# Reshaping a minibinder interface, one candidate at a time

The target is a bacterial flavin reductase-like domain-containing protein.

Target sequence: MFSTTTKLDSSCHKQPRPTALLSVANNIMPLSWHMPVSKSPLCYAICVRDENKSYDLLHINEQFALNFLDFSYIEAFEKSGSEHGGDKFKSTGLTPKKAQTINATLIEEAYMIYECRVIDILNYGDHDVFISEVTMIHNKDVKDVKPILFTGEGYYETTSQNPQRVPRREDG

Starting minibinder sequence: MTEKEKILKFLKELNKKHRGNSKRYRAIKLLEIRLRSSEDKDIMEQFELNLDEIAEEISELAKESPEFAIDFAEGKGKVKKALN

Structure prediction before any mutation:
């Protein structure tokens, strides 16, 4: 039997979201609200709440990075979200890395990093959508990545590490 | 409400109504952000200074939307009048 609601509640437990650390200037924070937008040109979007410090920074700088960290960094990940002011790299123990194409501090411990430049900003509520072009991708050749997945307030999980191949049908 | 609060409310309401144009939304939002970090005692001077910096952009946006031009002029006038 279905129940119904118009409130966005426990849906997060059934809709895991890959979660990155967002870099804007020298600030870092967890971000689960992001998506690819286009493959050619390569575009990526993020949604940031108007109450977050990175919201103002994004409007000023219009440049950001997404740092994808292995689940083994979950403690540092949580610290980045709970701490206000000060040097987030010192408090988390994460290592700053110089960006190649943007003015933002990257995270050396990430297994993948997207450097992005904002090309448009849209508002339809309490979040702005920052549409960006991806200007650089950093990748590490690492095995058995354990992604950080947001599954609800205070809950993060990772994958089973048991990928299943499903043959694709040819398009057209 | 303080002078700063009145100015910020004006900018927020203006942007909420006219957010359909991305360039206009971004320009007004940046103004709001800069004023939010400004000292209260000089807020009217800072408002005018920041408006001057984007005056050409606002003028272009106002030509494209008579409704925006009216709302902007009226709101700006009310903010100035309420302060003195």
């Amino acid at each position: 039997m279905f129940s119904t609601t118009t409130k966005l509640d426990s849906s997060c437990h059934k809709q895991p979201r890959p979660t990155a650390l967002l870099s804007v200037a020298n600030n870092i924070m967890p971000l689960s609200w992001h998506m690819p937008v286009s493959k050619s040109p390569l575009c990526y979007a993020i949604c940031v709440r108007d109450e977050n410090k990175s919201y103002d920074l994004l409007h000023i700088n219009e440049q950001f990075a997404l740092n994808f960290l292995d689940f083994s960094y979950i403690e540092a990940f949580e610290k980045s979200g709970s701490e206000h002011g000060g040097d987030k790299f010192k408090s988390t123990g994460l290592t700053p890395k110089k960006a190649q194409t943007i003015n933002a501090t990257l995270i050396e411990e990430a297994y993948m990093i997207y450097e992005c430049r904002v090309i448009d900003i849209l508002n339809y509520g309490d979040h702005d959508v920052f549409i960006s072009e991806v200007t650089m991708i950093h990748n590490k050749d690492v095995k058995d990545v354990k992604p950080i997945l947001f599954t609800g307030e205070g809950y993060y999980e990772t994958t089973s590490q048991n990928p299943q191949r499903v043959p694709r049908r040819e398009d057209g | 409400m303080t002078e700063k609060e009145k100015i910020l409310k004006f900018l927020k309401e203006l942007n909420k109504k006219h957010r359909g144009n991305s360039k206009r939304y971004r320009a007004i939002k940046l103004l709001e952000i800069r004023l939010r970090s400004s000292e209260d005692k000089d807020i009217m001077e800072q408002f005018e200074l920041n408006l001057d910096e984007i005056a050409e952009e606002i003028s272009e946006l106002a030509k494209e939307s008579p409704e925006f031009a009216i709302d902007f002029a009226e709101g700006k006038g009310k903010v100035k009048k309420a302060l003195n």

All structures and outcomes described here are computed predictions, and none has been tested experimentally.

## The binder's helix 2 and the loop before it

The first candidate is p.Arg19Ser + p.Tyr25Arg + p.Arg36His, and its predicted consequence for complex formation is a loss. In the starting binder, loop residue Arg19 hydrogen-bonds to target Asn123. On helix 2, Tyr25 hydrogen-bonds to target Tyr55 and Asp128, and Arg36 forms a salt bridge with target Asp56. The variant cannot be placed reliably on the target, so its contacts are unknown. The starting design remains the template, the best design so far, on which the next candidate is built.

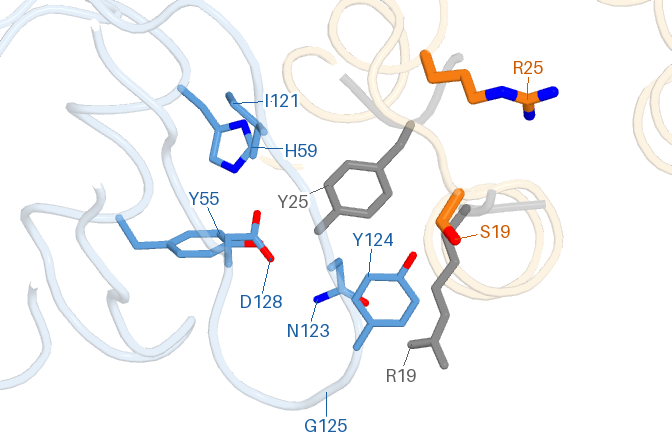
Binder p.Tyr25Arg + p.Arg19Ser overlaid on the template's pose, with old side chains gray, new ones orange, and target residues including Tyr55, Asn123 and Asp128 blue. These views use one predicted model apiece and draw its polar contacts as dashes; the description keeps to bonds found in a majority of the models.

The p.Arg19Glu + p.Arg36Met variant shows poorer predicted binding and has no dependable docked arrangement. Glutamate reverses the charge beside target Asn123 and Tyr124, while neutral methionine cannot form a salt bridge with target Asp56. Either change could be responsible.

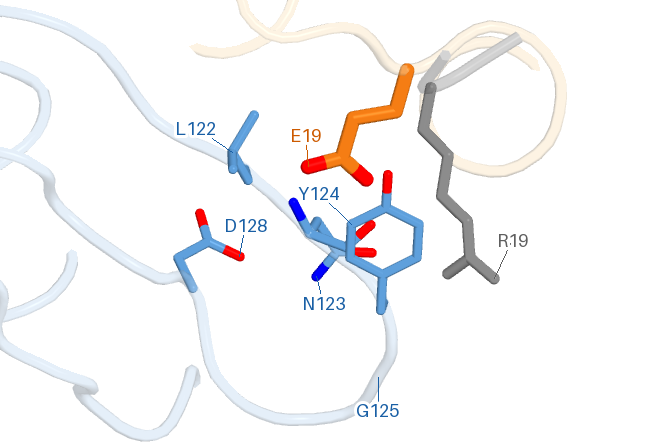
Binder p.Arg19Glu overlaid on the template's pose, near target Asn123 and Tyr124.

Probably, p.Lys29Thr + p.Arg36Asn leaves the binder holding the target less tightly, according to the model. Binder Lys29, on helix 2, lies against target Tyr55 and His59, and Arg36 reaches target Asp56. The new complex is too uncertain to inspect, but both replacements are shorter and uncharged, which suggests a loss of reach or electrostatic attraction. The template stays.

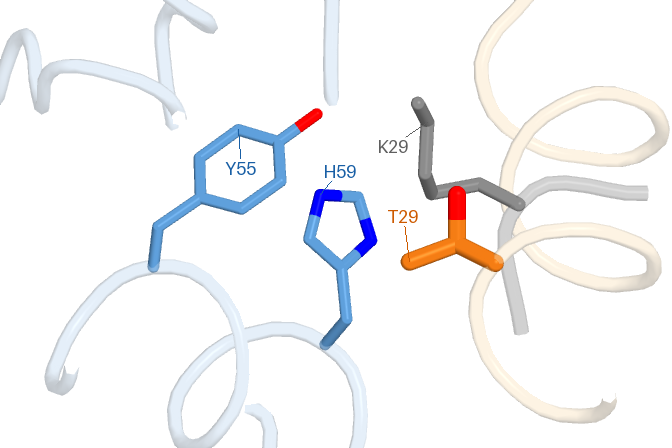
Binder p.Lys29Thr with target Tyr55 and His59.

## Around the junction of helices 2 and 3

When placed in the template, p.Tyr25Arg + p.Asp42Glu shifts predicted binding very favorably. On helix 3, binder Asp42 has no lasting target contact, whereas Glu42 rests against target Lys53 and forms a salt bridge with it. The extra methylene plausibly brings the same charge within reach. Binder Arg25 gives up the tyrosine's hydrogen bonds and only grazes target Asn123.

The binder also moves. Its Arg26 loses a salt bridge with target Asp120 but gains hydrogen bonds to the backbone of target His59 and Ile60, and leans against target Glu62. Binder Arg19 loses its hydrogen bond to target Asn123, and binder Ile33 leaves target Ile60. Neither substitution can take sole credit, and both enter the new template.

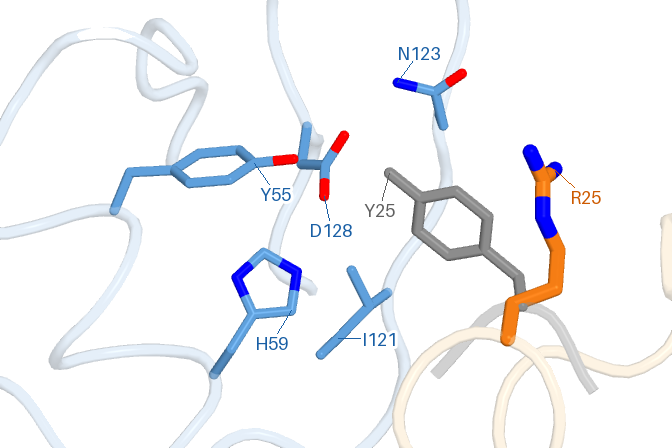
Binder p.Tyr25Arg with target Tyr55, Asn123 and Asp128.

With p.Lys6Glu + p.Ser38Pro installed, the design is expected to prove a far inferior binder. Neither Lys6, on helix 1, nor Ser38, in the loop after helix 2, steadily touches the target, and the variant has no trustworthy placement, so contacts do not explain the result. Proline restricts the backbone and might distort the loop.

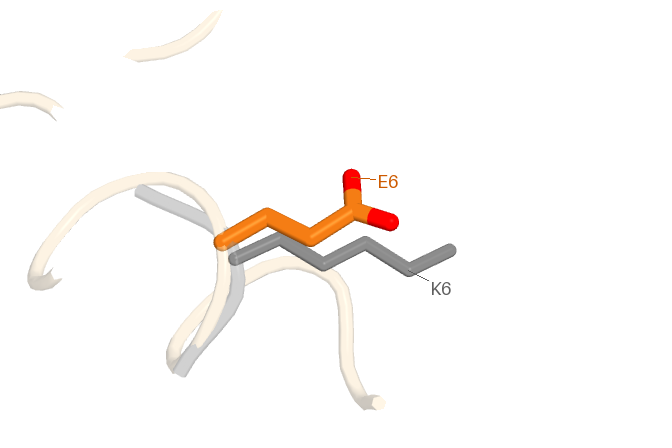
Binder p.Lys6Glu, with no target residue close enough to draw.

Carrying p.Lys29Arg + p.Ser37Gly, the binder is predicted to engage the target far less readily. In the template, Lys29 hydrogen-bonds to target Tyr55, and loop residue Ser37 to target Asp56. No convincing complex emerges for the variant. Arginine keeps the charge but has a broader tip, while glycine removes a hydroxyl and loosens the backbone, so either might disturb the fit.

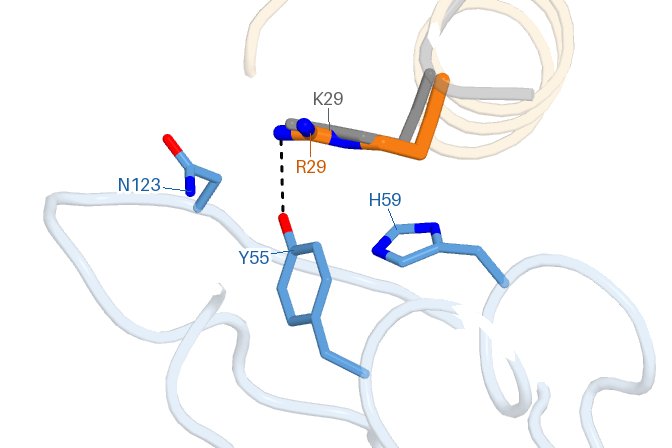
Binder p.Lys29Arg with target Tyr55, His59 and Asn123.

For p.Ile33Leu + p.Glu42Asp, the computed consequence for complex formation is a large loss. Binder Ile33, on helix 2, sits against target Asp56 and His59, and Glu42 pairs with target Lys53. Although the new contacts are unresolved, the result fits the idea that position 42 needs glutamate's length. Leucine's different branching may also matter.

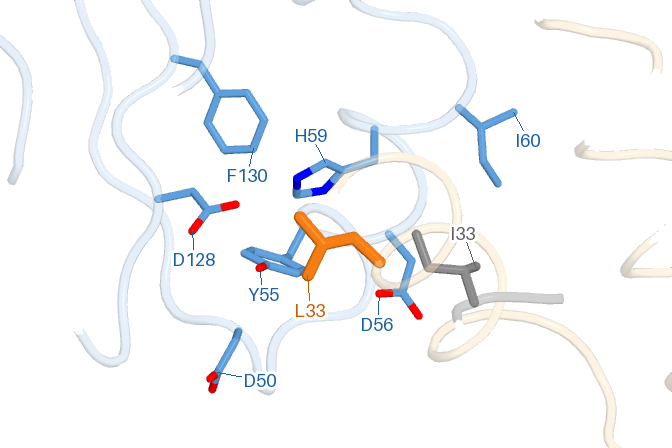
Binder p.Ile33Leu overlaid on the template's pose, near target Asp56, His59 and Ile60.

The p.Arg25Ala + p.Gln46Phe variant shows much poorer predicted binding, with no well-defined position on the target. Binder Arg25 has little contact to lose, but Gln46, on helix 3, nestles among target Ala25, Leu57 and Ile60 and hydrogen-bonds to target Asn61. A phenyl ring cannot make that bond and may be too bulky, though its effect is not isolated.

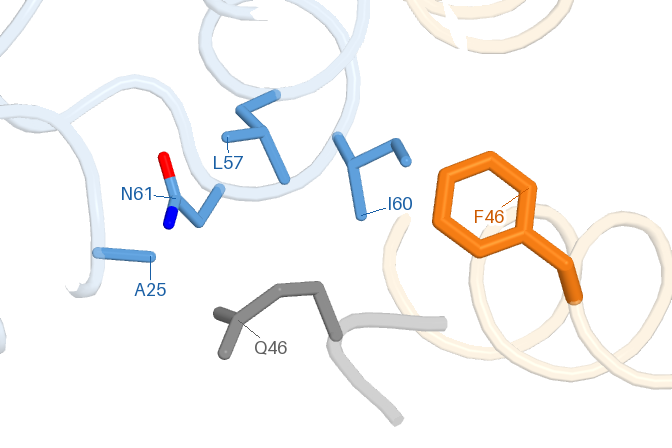
Binder p.Gln46Phe overlaid on the template's pose, with target Ala25, Leu57, Ile60 and Asn61.

## Along helix 2 and its surroundings

In the model, p.Arg26Ala + p.Arg36Gly probably leaves the binder attached far less tightly. Binder Arg26 bonds to the target backbone at His59 and Ile60 and pairs with target Glu62, while Arg36 pairs with target Asp56. The variant's placement is uncertain, but neither small residue can supply those interactions, so helix 2 plausibly loses anchors at both ends.

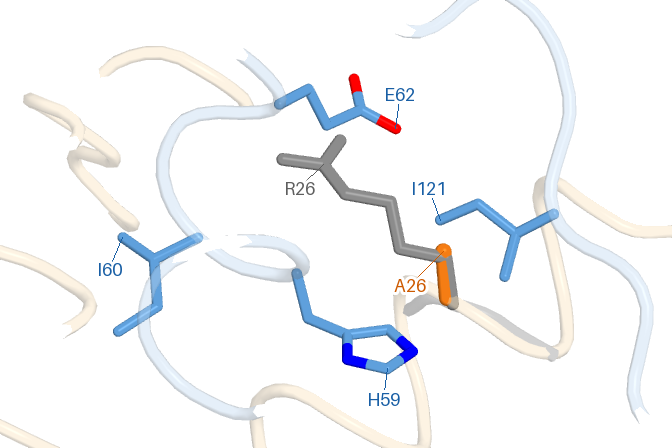
Binder p.Arg26Ala overlaid on the template's pose, with target His59, Ile60, Glu62 and Ile121.

Introduced into the template, p.Lys16Glu + p.Arg24Gln + p.Ser38Pro shifts predicted binding very unfavorably. Binder Lys16 on helix 1, Arg24 on helix 2 and Ser38 all lack persistent target contacts, and no reliable complex offers an explanation. Proline at 38 recurs in a large loss, making it a suspect without proving the case.

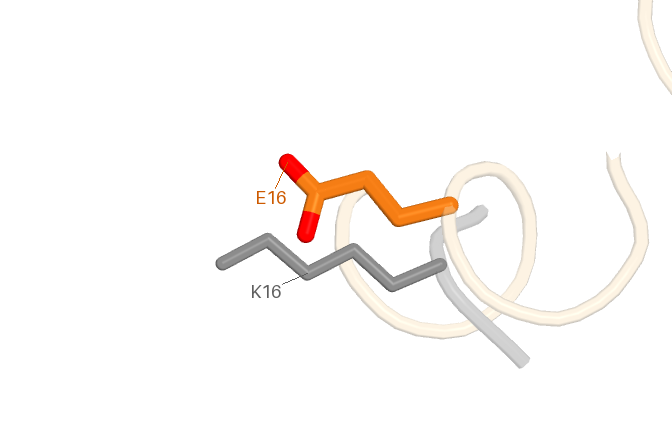
Binder p.Lys16Glu, with no target residue within drawing range.

With p.Leu30Phe + p.Glu42Asn in place, the design is predicted to be a much inferior binder, and its docking is unresolved. Binder Leu30, on helix 2, fits against target His59 and Ile60, where a rigid aromatic ring may not find room. Asparagine at 42 lacks the charge needed to pair with target Lys53.

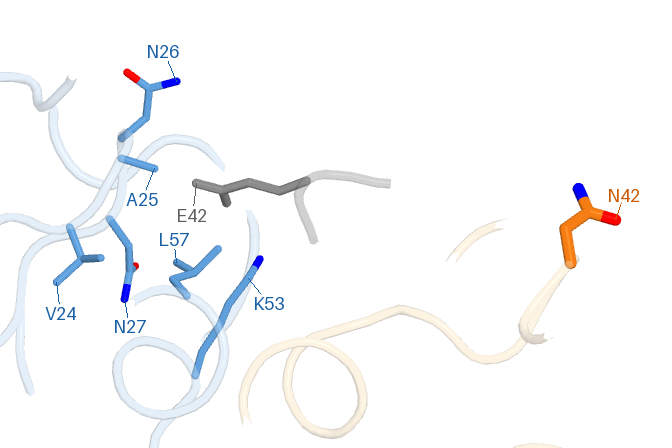
Binder p.Glu42Asn overlaid on the template's pose, near target Asn26, Lys53 and Leu57.

Given p.Ser22Tyr + p.Arg26Leu, the binder is expected to bind far less readily. Its small Ser22, on helix 2, hydrogen-bonds to target Asp120, and tyrosine may crowd that spot. Leucine cannot reproduce the polar bonds of Arg26 to target Glu62 and the nearby backbone. Without a credible new complex, both explanations remain inferences, and the template is unchanged.

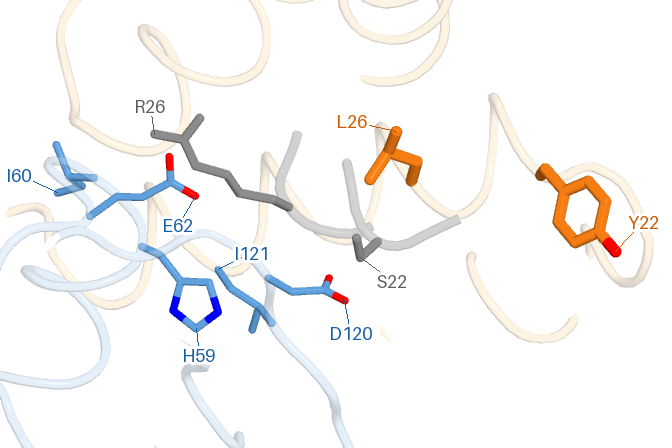
Binder p.Arg26Leu + p.Ser22Tyr overlaid on the template's pose, near target Glu62, Asp120 and Ile121.

## The contact face and positions beyond it

For p.Ala55Val + p.Lys76Leu, the predicted consequence for complex formation is a gain. Binder positions 55, on helix 3, and 76, on helix 4, make no sustained target contact before or after. Elsewhere, binder Arg26 now also rests against target His59. The more hydrophobic side chains might adjust the binder's own packing, but direct contacts do not account for the gain. Both substitutions join the template.

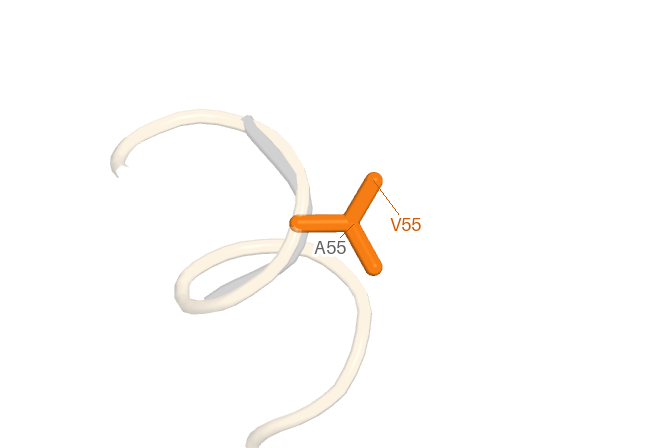
Binder p.Ala55Val, with no target residue near enough to show.

The p.Arg25Gly + p.Lys29Arg + p.Arg36Met variant shows far poorer computed binding and cannot be docked with confidence. Binder Arg25 only brushes target Asn123, but glycine there may destabilize helix 2. The other substitutions alter the side chain facing target Tyr55 and His59 and remove the positive partner of target Asp56.

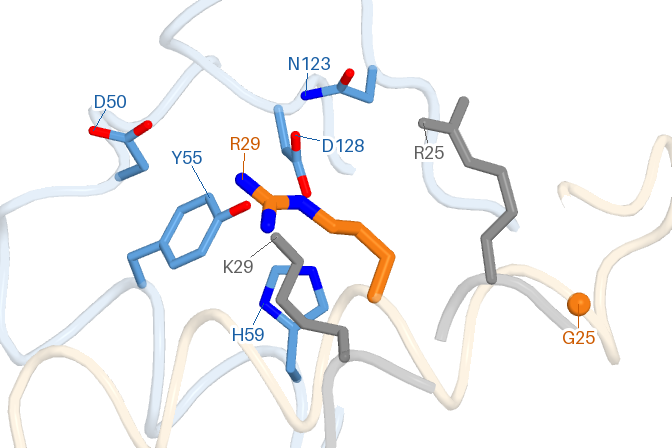
Binder p.Lys29Arg + p.Arg25Gly overlaid on the template's pose, near target Tyr55, His59 and Asn123.

The prediction is that p.Lys29Tyr + p.Phe47Leu + p.Asn50Glu leaves the binder gripping less tightly. Binder Tyr29 still lies against target Tyr55 and His59, but hydrogen-bonds to target Asp56 instead of Tyr55. On helix 3, Leu47 retains contact with target Ile60, and Glu50 touches target Ile60 as well as Asn61.

Elsewhere, binder Arg19 regains its hydrogen bond to target Asn123, binder Ile43 meets target Leu57, and binder Ile33 trades target His59 for Ile60. These contacts do not clearly explain the loss: a well-connected interface can still fare worse. The candidate is set aside.

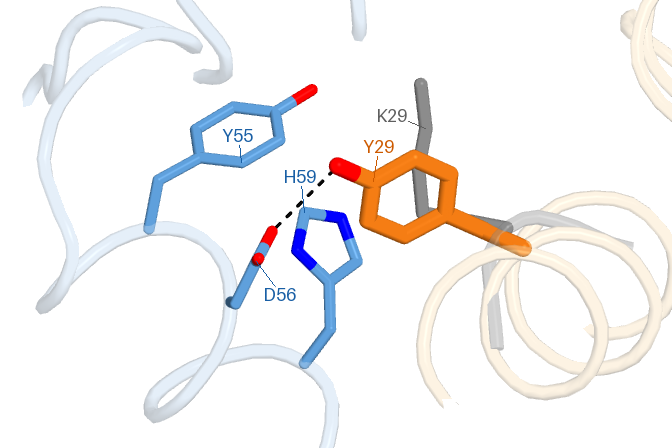
Binder p.Lys29Tyr with target Tyr55, Asp56 and His59.

Placed in the template, p.Lys16Glu + p.Gly20Glu + p.Arg34Ala shifts modelled binding favorably. These binder positions, in helix 1, the following loop and helix 2, have no stable target contact in either form. Binder Ile43 gains contact with target Leu57, while binder Lys29 loses its hydrogen bond to target Tyr55. The cause is unclear, although each substitution makes the net charge more negative, which might act indirectly. All three are carried forward.

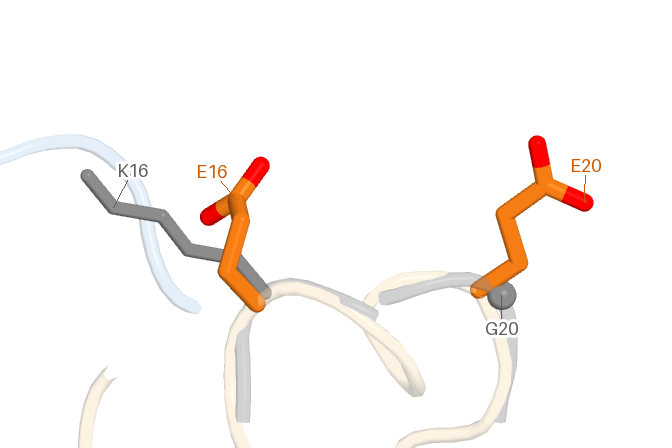
Binder p.Lys16Glu + p.Gly20Glu, with no target residue close enough to appear.

## Helix 3 and the loop leading into it

With p.Ser37Ala + p.Asp40Gln + p.Gln46Arg installed, the design is expected to prove a far inferior binder. Binder position 37 only skims target Asp56 either way. Loop residue Asp40, however, forms a salt bridge with target Lys53, which neutral Gln40 scarcely contacts. Binder Arg46 stays against target Ala25 and Leu57 but loses glutamine's hydrogen bond to target Asn61.

Binder Arg26 and Asn50 also part from target Ile121 and Asn61, respectively, although Lys29 recovers its bond to target Tyr55. The lost polar pairings are a plausible cause, and the template stands.

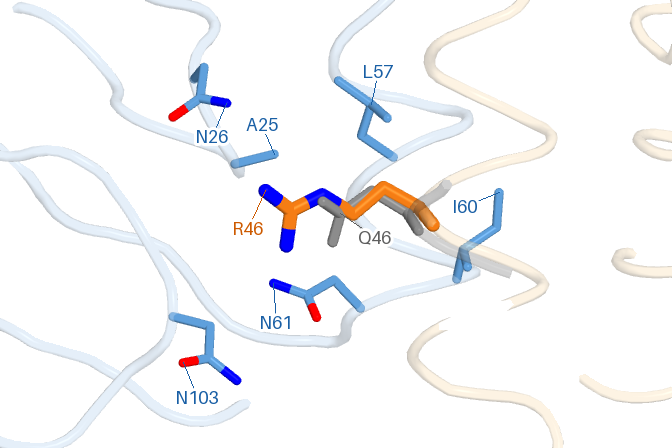
Binder p.Gln46Arg with target Ala25, Leu57 and Asn61.

Bearing p.Asp40Leu + p.Leu49Gln, the binder is predicted to bind less readily. On helix 3, Gln49 turns leucine's glancing contact with target Asn103 into a hydrogen bond, but Leu40 loses the salt bridge with target Lys53 and finds no steady replacement. The new bond apparently does not compensate, and neither substitution is kept.

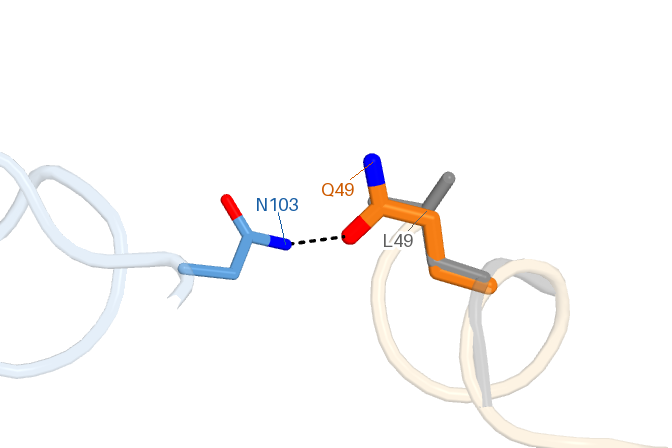
Binder p.Leu49Gln with target Asn103.

## The interface as a whole

The best design carries p.Lys16Glu + p.Gly20Glu + p.Tyr25Arg + p.Arg34Ala + p.Asp42Glu + p.Ala55Val + p.Lys76Leu. Its predicted binding is far better than that of the starting design, and its interface is modelled with confidence.

Final sequence: MTEKEKILKFLKELNEKHRENSKRRRAIKLLEIALRSSEDKEIMEQFELNLDEIVEEISELAKESPEFAIDFAEGLGKVKKALN

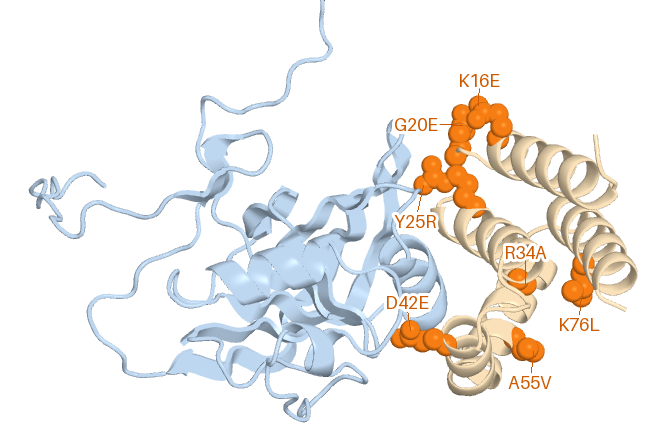
The whole final complex, with the target pale blue, the binder pale orange and side chains that differ from the start as orange spheres.

The predictions favor a binder whose helices 2 and 3 meet the target's helical stretch from Lys53 to Asn61, with complementary charges around a hydrophobic center. Long positive side chains suit binder positions 26 and 36: Arg26 engages target Glu62 and the adjacent backbone, and Arg36 pairs with target Asp56. Acidic residues suit positions 40 and 42, facing target Lys53, and the longer Glu42 also reaches the backbone of target Asn26.

In the center, binder Leu30, Ile33, Ile43 and Phe47 together cover target Leu57, His59 and Ile60, while the long chain of binder Lys29 lies along target Tyr55 and His59. Hydrogen-bonding side chains suit the edges, where binder Ser22 meets target Asp120, binder Gln46 meets target Asn61, and binder Arg25 now reaches the backbone of target Ile121. Binder Glu57 sits near the like-charged target Glu62, a possible repulsion that no candidate tests.

The predictions disfavor candidates that remove the salt bridges, enlarge binder positions 22, 30 or 46, replace Lys29, or put glycine or proline in the loop after helix 2. Because substitutions always arrive in groups, each of these preferences is an inference. Overall, the predictions favor preserving the charge pairs and the close-fitting center, while leaving room for changes outside the contact face, which can help as well as harm.